Designing a minibinder against a Clostridium MazG protein

A protein surface rich in charged and polar side chains poses a chemical problem: water already solvates it well, so a binder must repay the cost of displacing that water with close packing, hydrogen bonds and salt bridges. The site here is such a surface, a helix and adjoining loop with nonpolar residues scattered among the polar ones. It belongs to the NTP pyrophosphohydrolase MazG putative catalytic core domain-containing protein from Clostridium. All structures and binding effects described here are computed predictions, not laboratory measurements.

The target sequence is: MKLMVLSHNDNLKQDNNTWSWNDIKEKHQEEAAELIQALTEKDNYQIAEEVLDEIQVCIGILDKLQRDGLNIEQMVLRHNKKLVNRNWKDKGVVNIQWCKNV

The starting binder, 84 residues long, is: GRPVTLEELLEELAKAEDDDEGFEVMANAVVQGGLDQAAIDYLVELAEEAGVDTSPYLGDDVILQYYLVAHADPVFAAYKKRQQ

Here is the predicted structure of the unmutated complex.
Amino acid sequence: MKLMVLSHNDNLKQDNNTWSWNDIKEKHQEEAAELIQALTEKDNYQIAEEVLDEIQVCIGILDKLQRDGLNIEQMVLRHNKKLVNRNWKDKGVVNIQWCKNV
Amino acid sequence: GRPVTLEELLEELAKAEDDDEGFEVMANAVVQGGLDQAAIDYLVELAEEAGVDTSPYLGDDVILQYYLVAHADPVFAAYKKRQQ
Repeated sequence: MKLMVLSHNDNLKQDNNTWSWNDIKEKHQEEAAELIQALTEKDNYQIAEEVLDEIQVCIGILDKLQRDGLNIEQMVLRHNKKLVNRNWKDKGVVNIQWCKNV
Repeated sequence: GRPVTLEELLEELAKAEDDDEGFEVMANAVVQGGLDQAAIDYLVELAEEAGVDTSPYLGDDVILQYYLVAHADPVFAAYKKRQQ
């Protein structure tokens, strides 16, 4: 599975390279409301669309955390340990790799 | 980064004073550049002693290392048991 890391949108005047935590919070609130609506209507196509929009917000958060100096790989390793310690059983993995635009 | 060798892993594990430090030793090795094959094989052996099933990931050493670190507490417990 390959997802874009978004840079900017001149029509929306949105620049993910410089957006604040408040900007991200507002975007999350918007996308969360749309996903809740799609789940309420049980429209699988709409649910897929809105969950991918939420995933893009989460990718934007991870991108900002990395730019701010957080080691995301270390955080993922610690998070997986927490889940196992809480008795979650896995059924596979999702592999997420940051590929630079070179 | 070059892979962390089994000798380097064991040297750092011997310094770990609690479960969190045991986890950090293994996690840092993965982040640094991964573990060499001898270190992976050693951790798989410990995981199996602890009742952790590694068989789903034995074909992918990158995913396997993440899986071993997710089970760091039982793996480190098995390590400590061997040191007694």

Target residues are always labelled as such, and all others are the binder's. Binder helix 2 lays F23, V30 and V31 along the target helix, while D20 and E24 pair with target R78. Helix 4 follows that same helix, from Y66 at target E73 to D73 at target K81 and N85. Y57 and I63 meet the target loop at its V93. Each round mutates the running best, initially this starting design.

Round 1 tries V31T in helix 2 and Y66H in helix 4. V31 rests against target E73 and Q74, while Y66 contacts target L77 and hydrogen-bonds to target E73. In the presence of these mutations, predicted binding appears diminished. T31 keeps its neighbours and gains a hydrogen bond to target Q74, but E24 loses its own bond to that residue. H66 retains only target L77. The shorter histidine probably cannot reach the glutamate, though either mutation could be responsible.

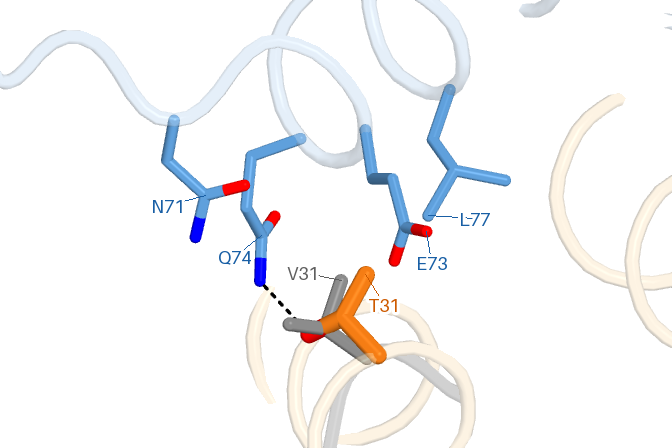
V31T is shown near target N71, E73, Q74 and L77, with the old side chain gray, the new one orange and target residues blue. Each close-up shows one of several predicted models, with close polar atoms joined by dashes; the description keeps to bonds found in a majority of the models.

Round 2 combines F23D in helix 2 with D73S in helix 4. F23 lies against target L77, R78 and K81, and D73 forms a salt bridge with target K81 and a hydrogen bond with target N85. The pair is evaluated for its effect on binding, and the computed call is strongly unfavorable. No reliable pose emerges, so new contacts cannot be read. Losing an aromatic surface and a charge pair together is a plausible cause.

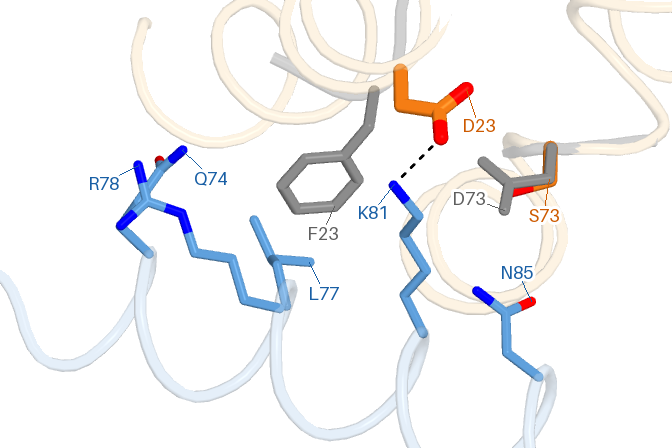
F23D and D73S are shown with target Q74, L77, R78, K81 and N85.

Round 3 pairs F23L with A72E, replacing that same ring and a helix 4 alanine with no stable target contact. The prediction is a probable impairment, and a large one. Again the binder cannot be placed with confidence. Leucine is nonpolar but may be a poor substitute for a broad, flat ring, although the added charge at 72 could also matter.

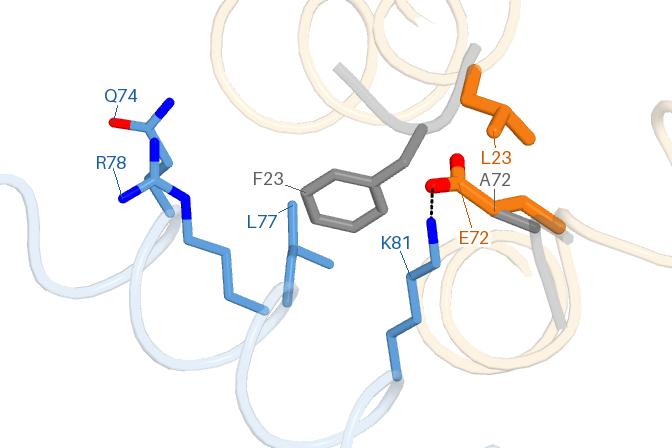
F23L and A72E are shown with target Q74, L77, R78 and K81.

Round 4 tests A70W, at a helix 4 alanine that touches target N80. Under this mutation, predicted affinity holds steady, and the running best stays. Tryptophan keeps target N80 and reaches target D90 and V93, but V30 loses target L77 and Y57 loses target V93. A large side chain evidently fits, with gains and losses that seem to cancel.

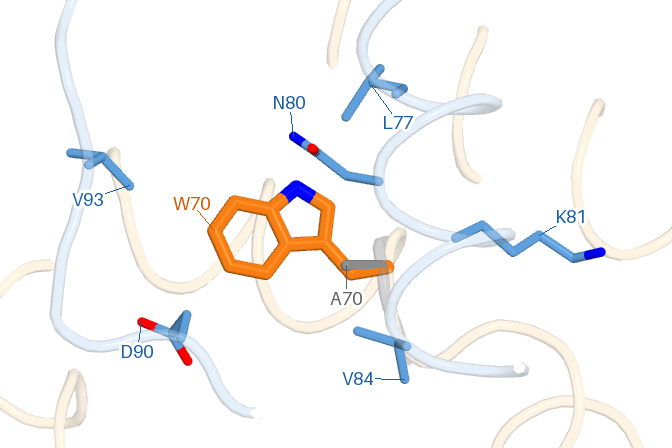
A70W is shown among target L77, N80, K81, V84, D90 and V93.

Round 5 makes A27M in helix 2, where alanine only grazes target Q74 and L77. With A27M, modelled binding improves, and this becomes the running best. Methionine settles against target Q74, L77 and R78, and Y66 picks up target V76. The D20 salt bridge to target R78 and the E24 hydrogen bond to target Q74 disappear. The flexible, nonpolar chain likely fills a gap, which seems worth more than those polar links.

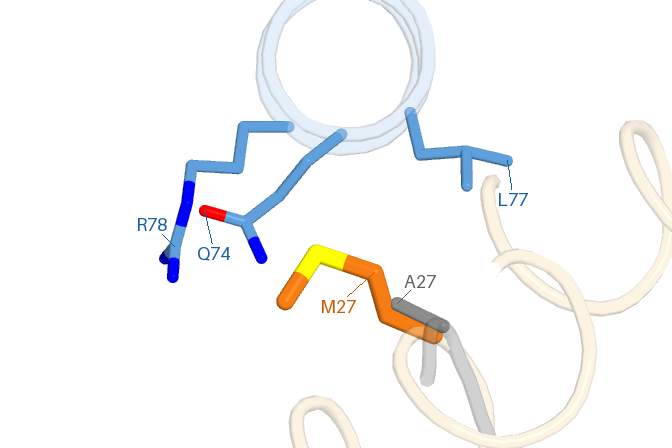
A27M is shown beside target Q74, L77 and R78.

Round 6 introduces F23E and A70I. F23 now rests on target R78 and K81, and A70 on target N80. In the presence of both mutations, predicted binding appears greatly diminished, and no dependable pose is found. Glutamate might seem a natural partner for arginine and lysine, but their long hydrocarbon stems may be better served by a ring. The branched isoleucine could share the blame.

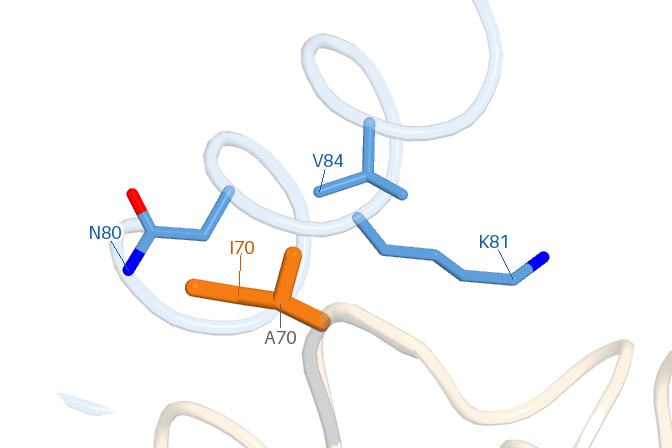
A70I is shown with target N80, K81 and V84, the variant superimposed on the earlier design's pose.

Round 7 tries E24F and Y57E. E24 in helix 2 forms a salt bridge with target R78, while the loop residue Y57 hydrogen-bonds to target D90 and touches target V93. Evaluated for binding, the pair receives an unfavorable prediction. F24 merely brushes target R78, E57 makes no lasting contact, and Y66 loses target V76. Both mutations remove polar partnerships, and target D90 may also repel the new glutamate.

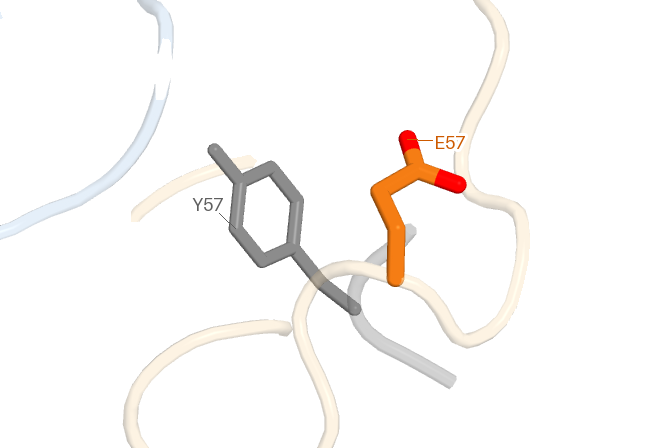
Y57E is shown with the old binder superimposed on the new pose and no target residue near enough to draw.

Round 8 makes Y67L and A70G in helix 4. Y67 only skims target D90, and A70 sits against target N80. The model points to a probable impairment. L67 remains at the edge of target D90, while G70 has only glancing contact with target N80, K81 and V84. Glycine removes a packing methyl group and tends to loosen helices, which may explain the loss, though its effect is not isolated.

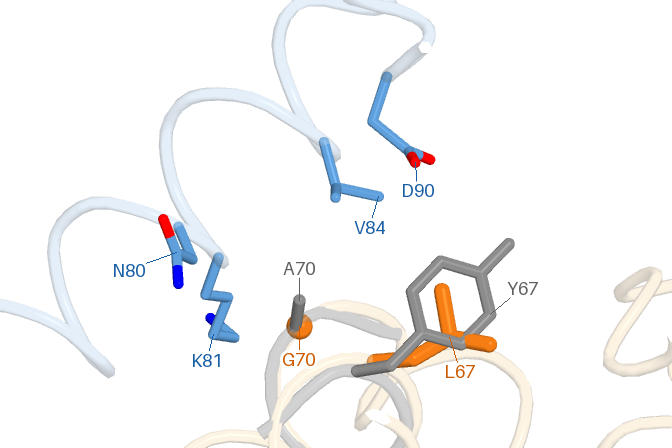
A70G and Y67L are shown with target N80, K81, V84 and D90.

Round 9 combines M27A with D73N. M27 covers target Q74, L77 and R78, and D73 bonds to target K81 and N85. Under these mutations, predicted affinity goes down sharply. A27 and N73 both make only faint contacts, and Y66 loses target V76. D20 now pairs with target K81 and E24 regains target Q74, apparently without compensating. Asparagine resembles aspartate in shape but has no charge, so it cannot keep the salt bridge.

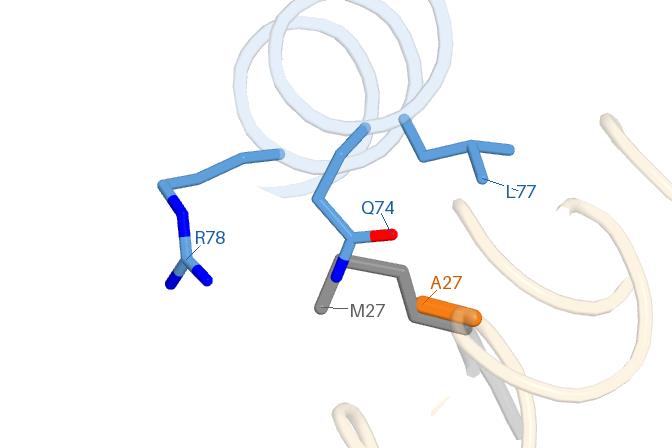
M27A is shown with target Q74, L77 and R78.

Round 10 pairs the same M27A with V75I, at a helix 4 position lacking steady target contact. With these mutations, modelled binding weakens. A27 again hardly reaches target Q74 and L77, Y66 loses target V76, E24 regains target Q74, and I75 stays off the interface. Lost methionine packing is the likely cause, and the milder decline suggests that D73N carries its own cost in round 9.

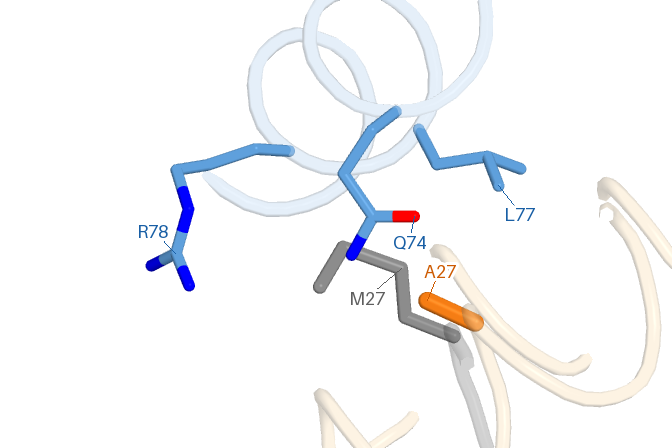
M27A in this variant is shown beside target Q74, L77 and R78.

Round 11 tests N28S and A70M. N28 in helix 2 grazes target Q74, and A70 touches target N80. In their presence, the mutations leave predicted binding much diminished. S28 falls out of contact, M70 touches target N80 and V84, and Y66 loses target V76. These modest changes do not explain so large a drop, and bulk alone is an unlikely reason, since tryptophan is tolerated at 70.

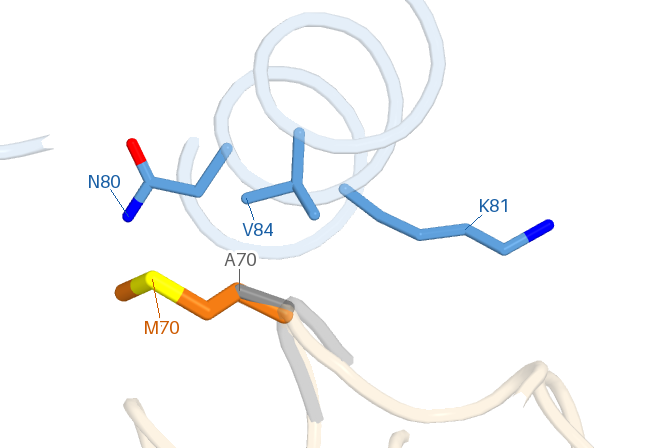
A70M is shown with target N80, K81 and V84.

Round 12 introduces P56R and Y67F. P56 lies in a loop with no stable target contact, and Y67 skims target D90. The pair is evaluated for binding, the computed call is favorable, and both join the running best. R56 forms a salt bridge with target D90, hydrogen-bonds to its backbone and leans on target K91. F67 packs against target D90 and Y57 gains target G92, while E24 loses its salt bridge to target R78. A firmer hold on the target loop, including a complementary charge, probably helps, but neither mutation can be credited alone.

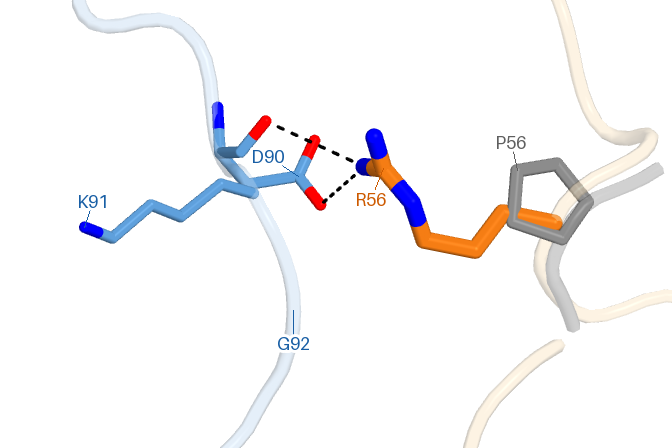
P56R is shown with target D90, K91 and G92.

Round 13 makes H71I in helix 4, where histidine rests on target V84. The predicted verdict is a probable impairment. Isoleucine scarcely reaches that valine, and Y57 loses its packing against target G92 and V93 and a hydrogen bond to the target G92 backbone. Shape seems to matter more than hydrophobicity here, as a branched side chain may not cover the valine the way a ring does.

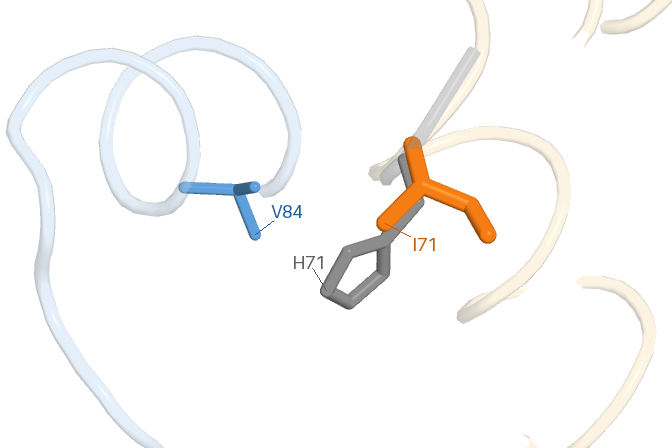
H71I is shown next to target V84.

Round 14 tests F23V alone, replacing the ring that lies on target R78 and K81. Under F23V, computed affinity goes down steeply. Valine retains only target K81. Along the same helix, M27 loses target Q74 and V31 loses target E73, although R56 gains a hydrogen bond to the target K91 backbone. Phenylalanine probably spans both basic side chains and helps seat helix 2, a reading consistent with the aspartate, leucine and glutamate variants.

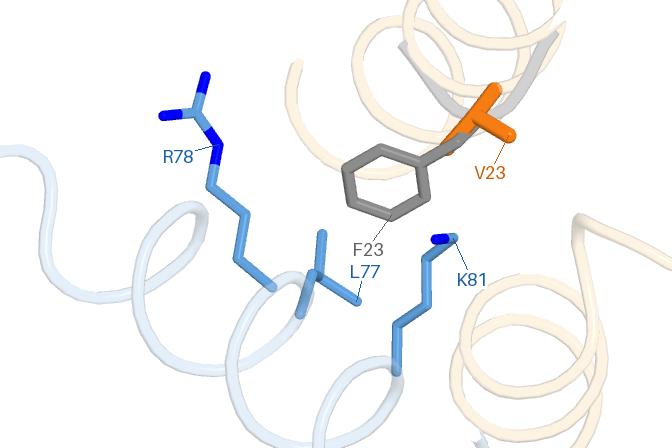
F23V is shown with target L77, R78 and K81.

Round 15 combines T54V and H71Y. T54 is a loop residue without steady target contact, and H71 rests on target V84. With this pair, predicted binding improves, and both are carried into the running best. V54 stays off the interface and Y71 keeps target V84. E24 recovers its salt bridge to target R78 and F67 gains target V93, while R56 releases target K91 and Y57 releases target G92. The larger ring may adjust how helix 4 sits, though this round cannot separate the mutations.

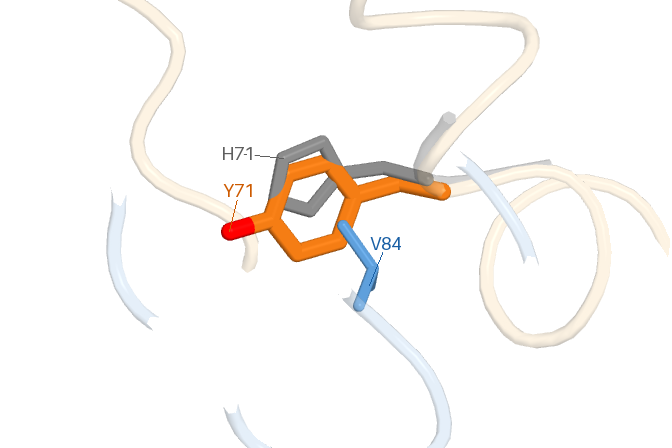
H71Y is shown beside target V84.

Round 16 applies Y71H to the tyrosine on target V84, leaving V54 in place. In the presence of Y71H, modelled binding appears diminished. Histidine still touches the valine, and the contacts with target K91 and G92 return, but F67 loses target V93. This isolates a benefit of tyrosine, perhaps because its broader ring suits the spot better than histidine or isoleucine.

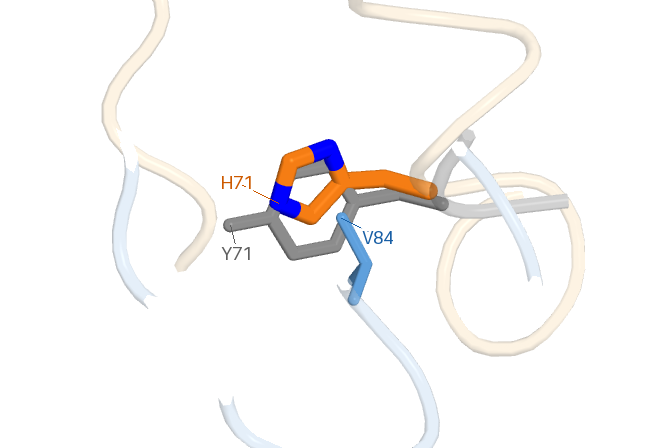
Y71H is shown with target V84.

Round 17 tries V75I alone, at the helix 4 valine with no stable target contact. Evaluated for binding, it receives a neutral prediction and is not kept. Isoleucine makes no steady contact either, which supports attributing the decline in round 10 to M27A.

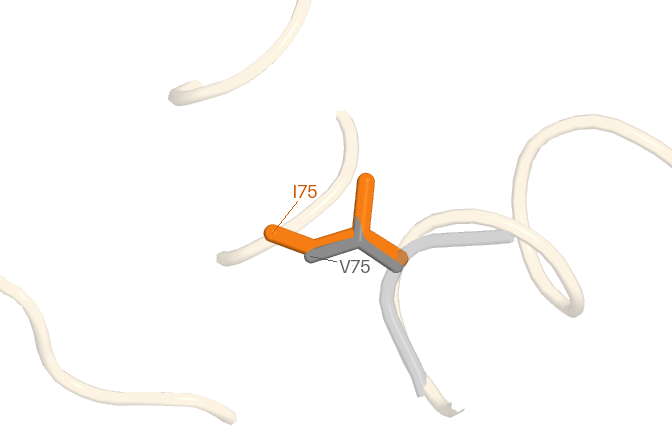
V75I is shown with no target residue close enough to draw.

Round 18 makes R2P in the binder's N-terminal loop, where arginine has no lasting contact with the target. The prediction is a probable wash, and the running best stays. Proline also remains off the interface, which likely explains why the change in charge and flexibility matters little.

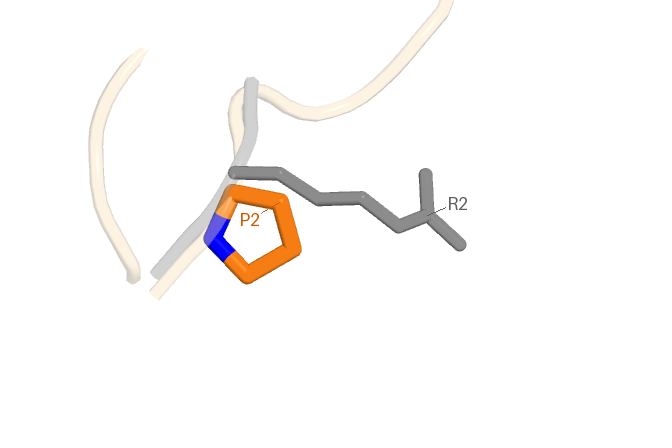
R2P is shown without any target residue in drawing range.

The overall best is the design from round 15, carrying A27M, T54V, P56R, Y67F and H71Y. It is predicted to bind far better than the start, and its interface is modelled with confidence.

Its sequence is: GRPVTLEELLEELAKAEDDDEGFEVMMNAVVQGGLDQAAIDYLVELAEEAGVDVSRYLGDDVILQYFLVAYADPVFAAYKKRQQ

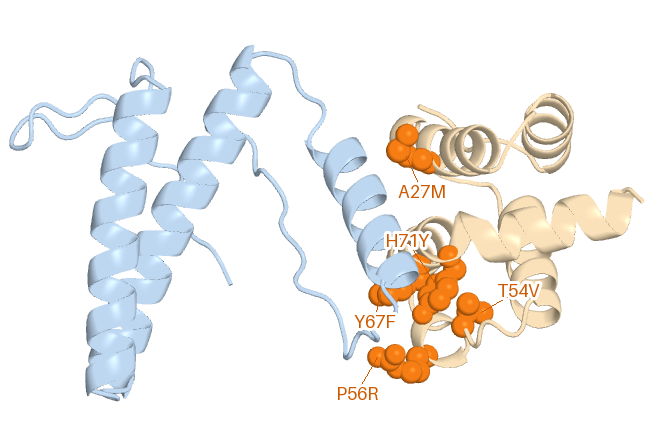
The whole final complex is shown with the target pale blue, the binder pale orange and side chains that differ from the start as orange spheres.

Along the target helix, the predictions favor broad packing, even against charged residues. The clearest preferences are phenylalanine at 23 across target R78 and K81, methionine at 27 against target Q74, L77 and R78, and tyrosine at 71 on target V84. V30, V31, Y66 and V69 complete the cover around target E73, Q74 and L77. At 70, alanine suffices against target N80, and tryptophan brings no net gain.

On the less direct evidence of paired mutations, the predictions also favor aspartate at 73 for target K81 and N85, and tyrosines at 66 and 57 to hydrogen-bond with target E73 and D90. At the target loop they favor arginine at 56 for target D90 together with phenylalanine at 67, which joins I63 on target V93. They argue against smaller or acidic side chains at 23, alanine at 27 and isoleucine at 71, and more tentatively against an acid at 57 or an uncharged residue at 73.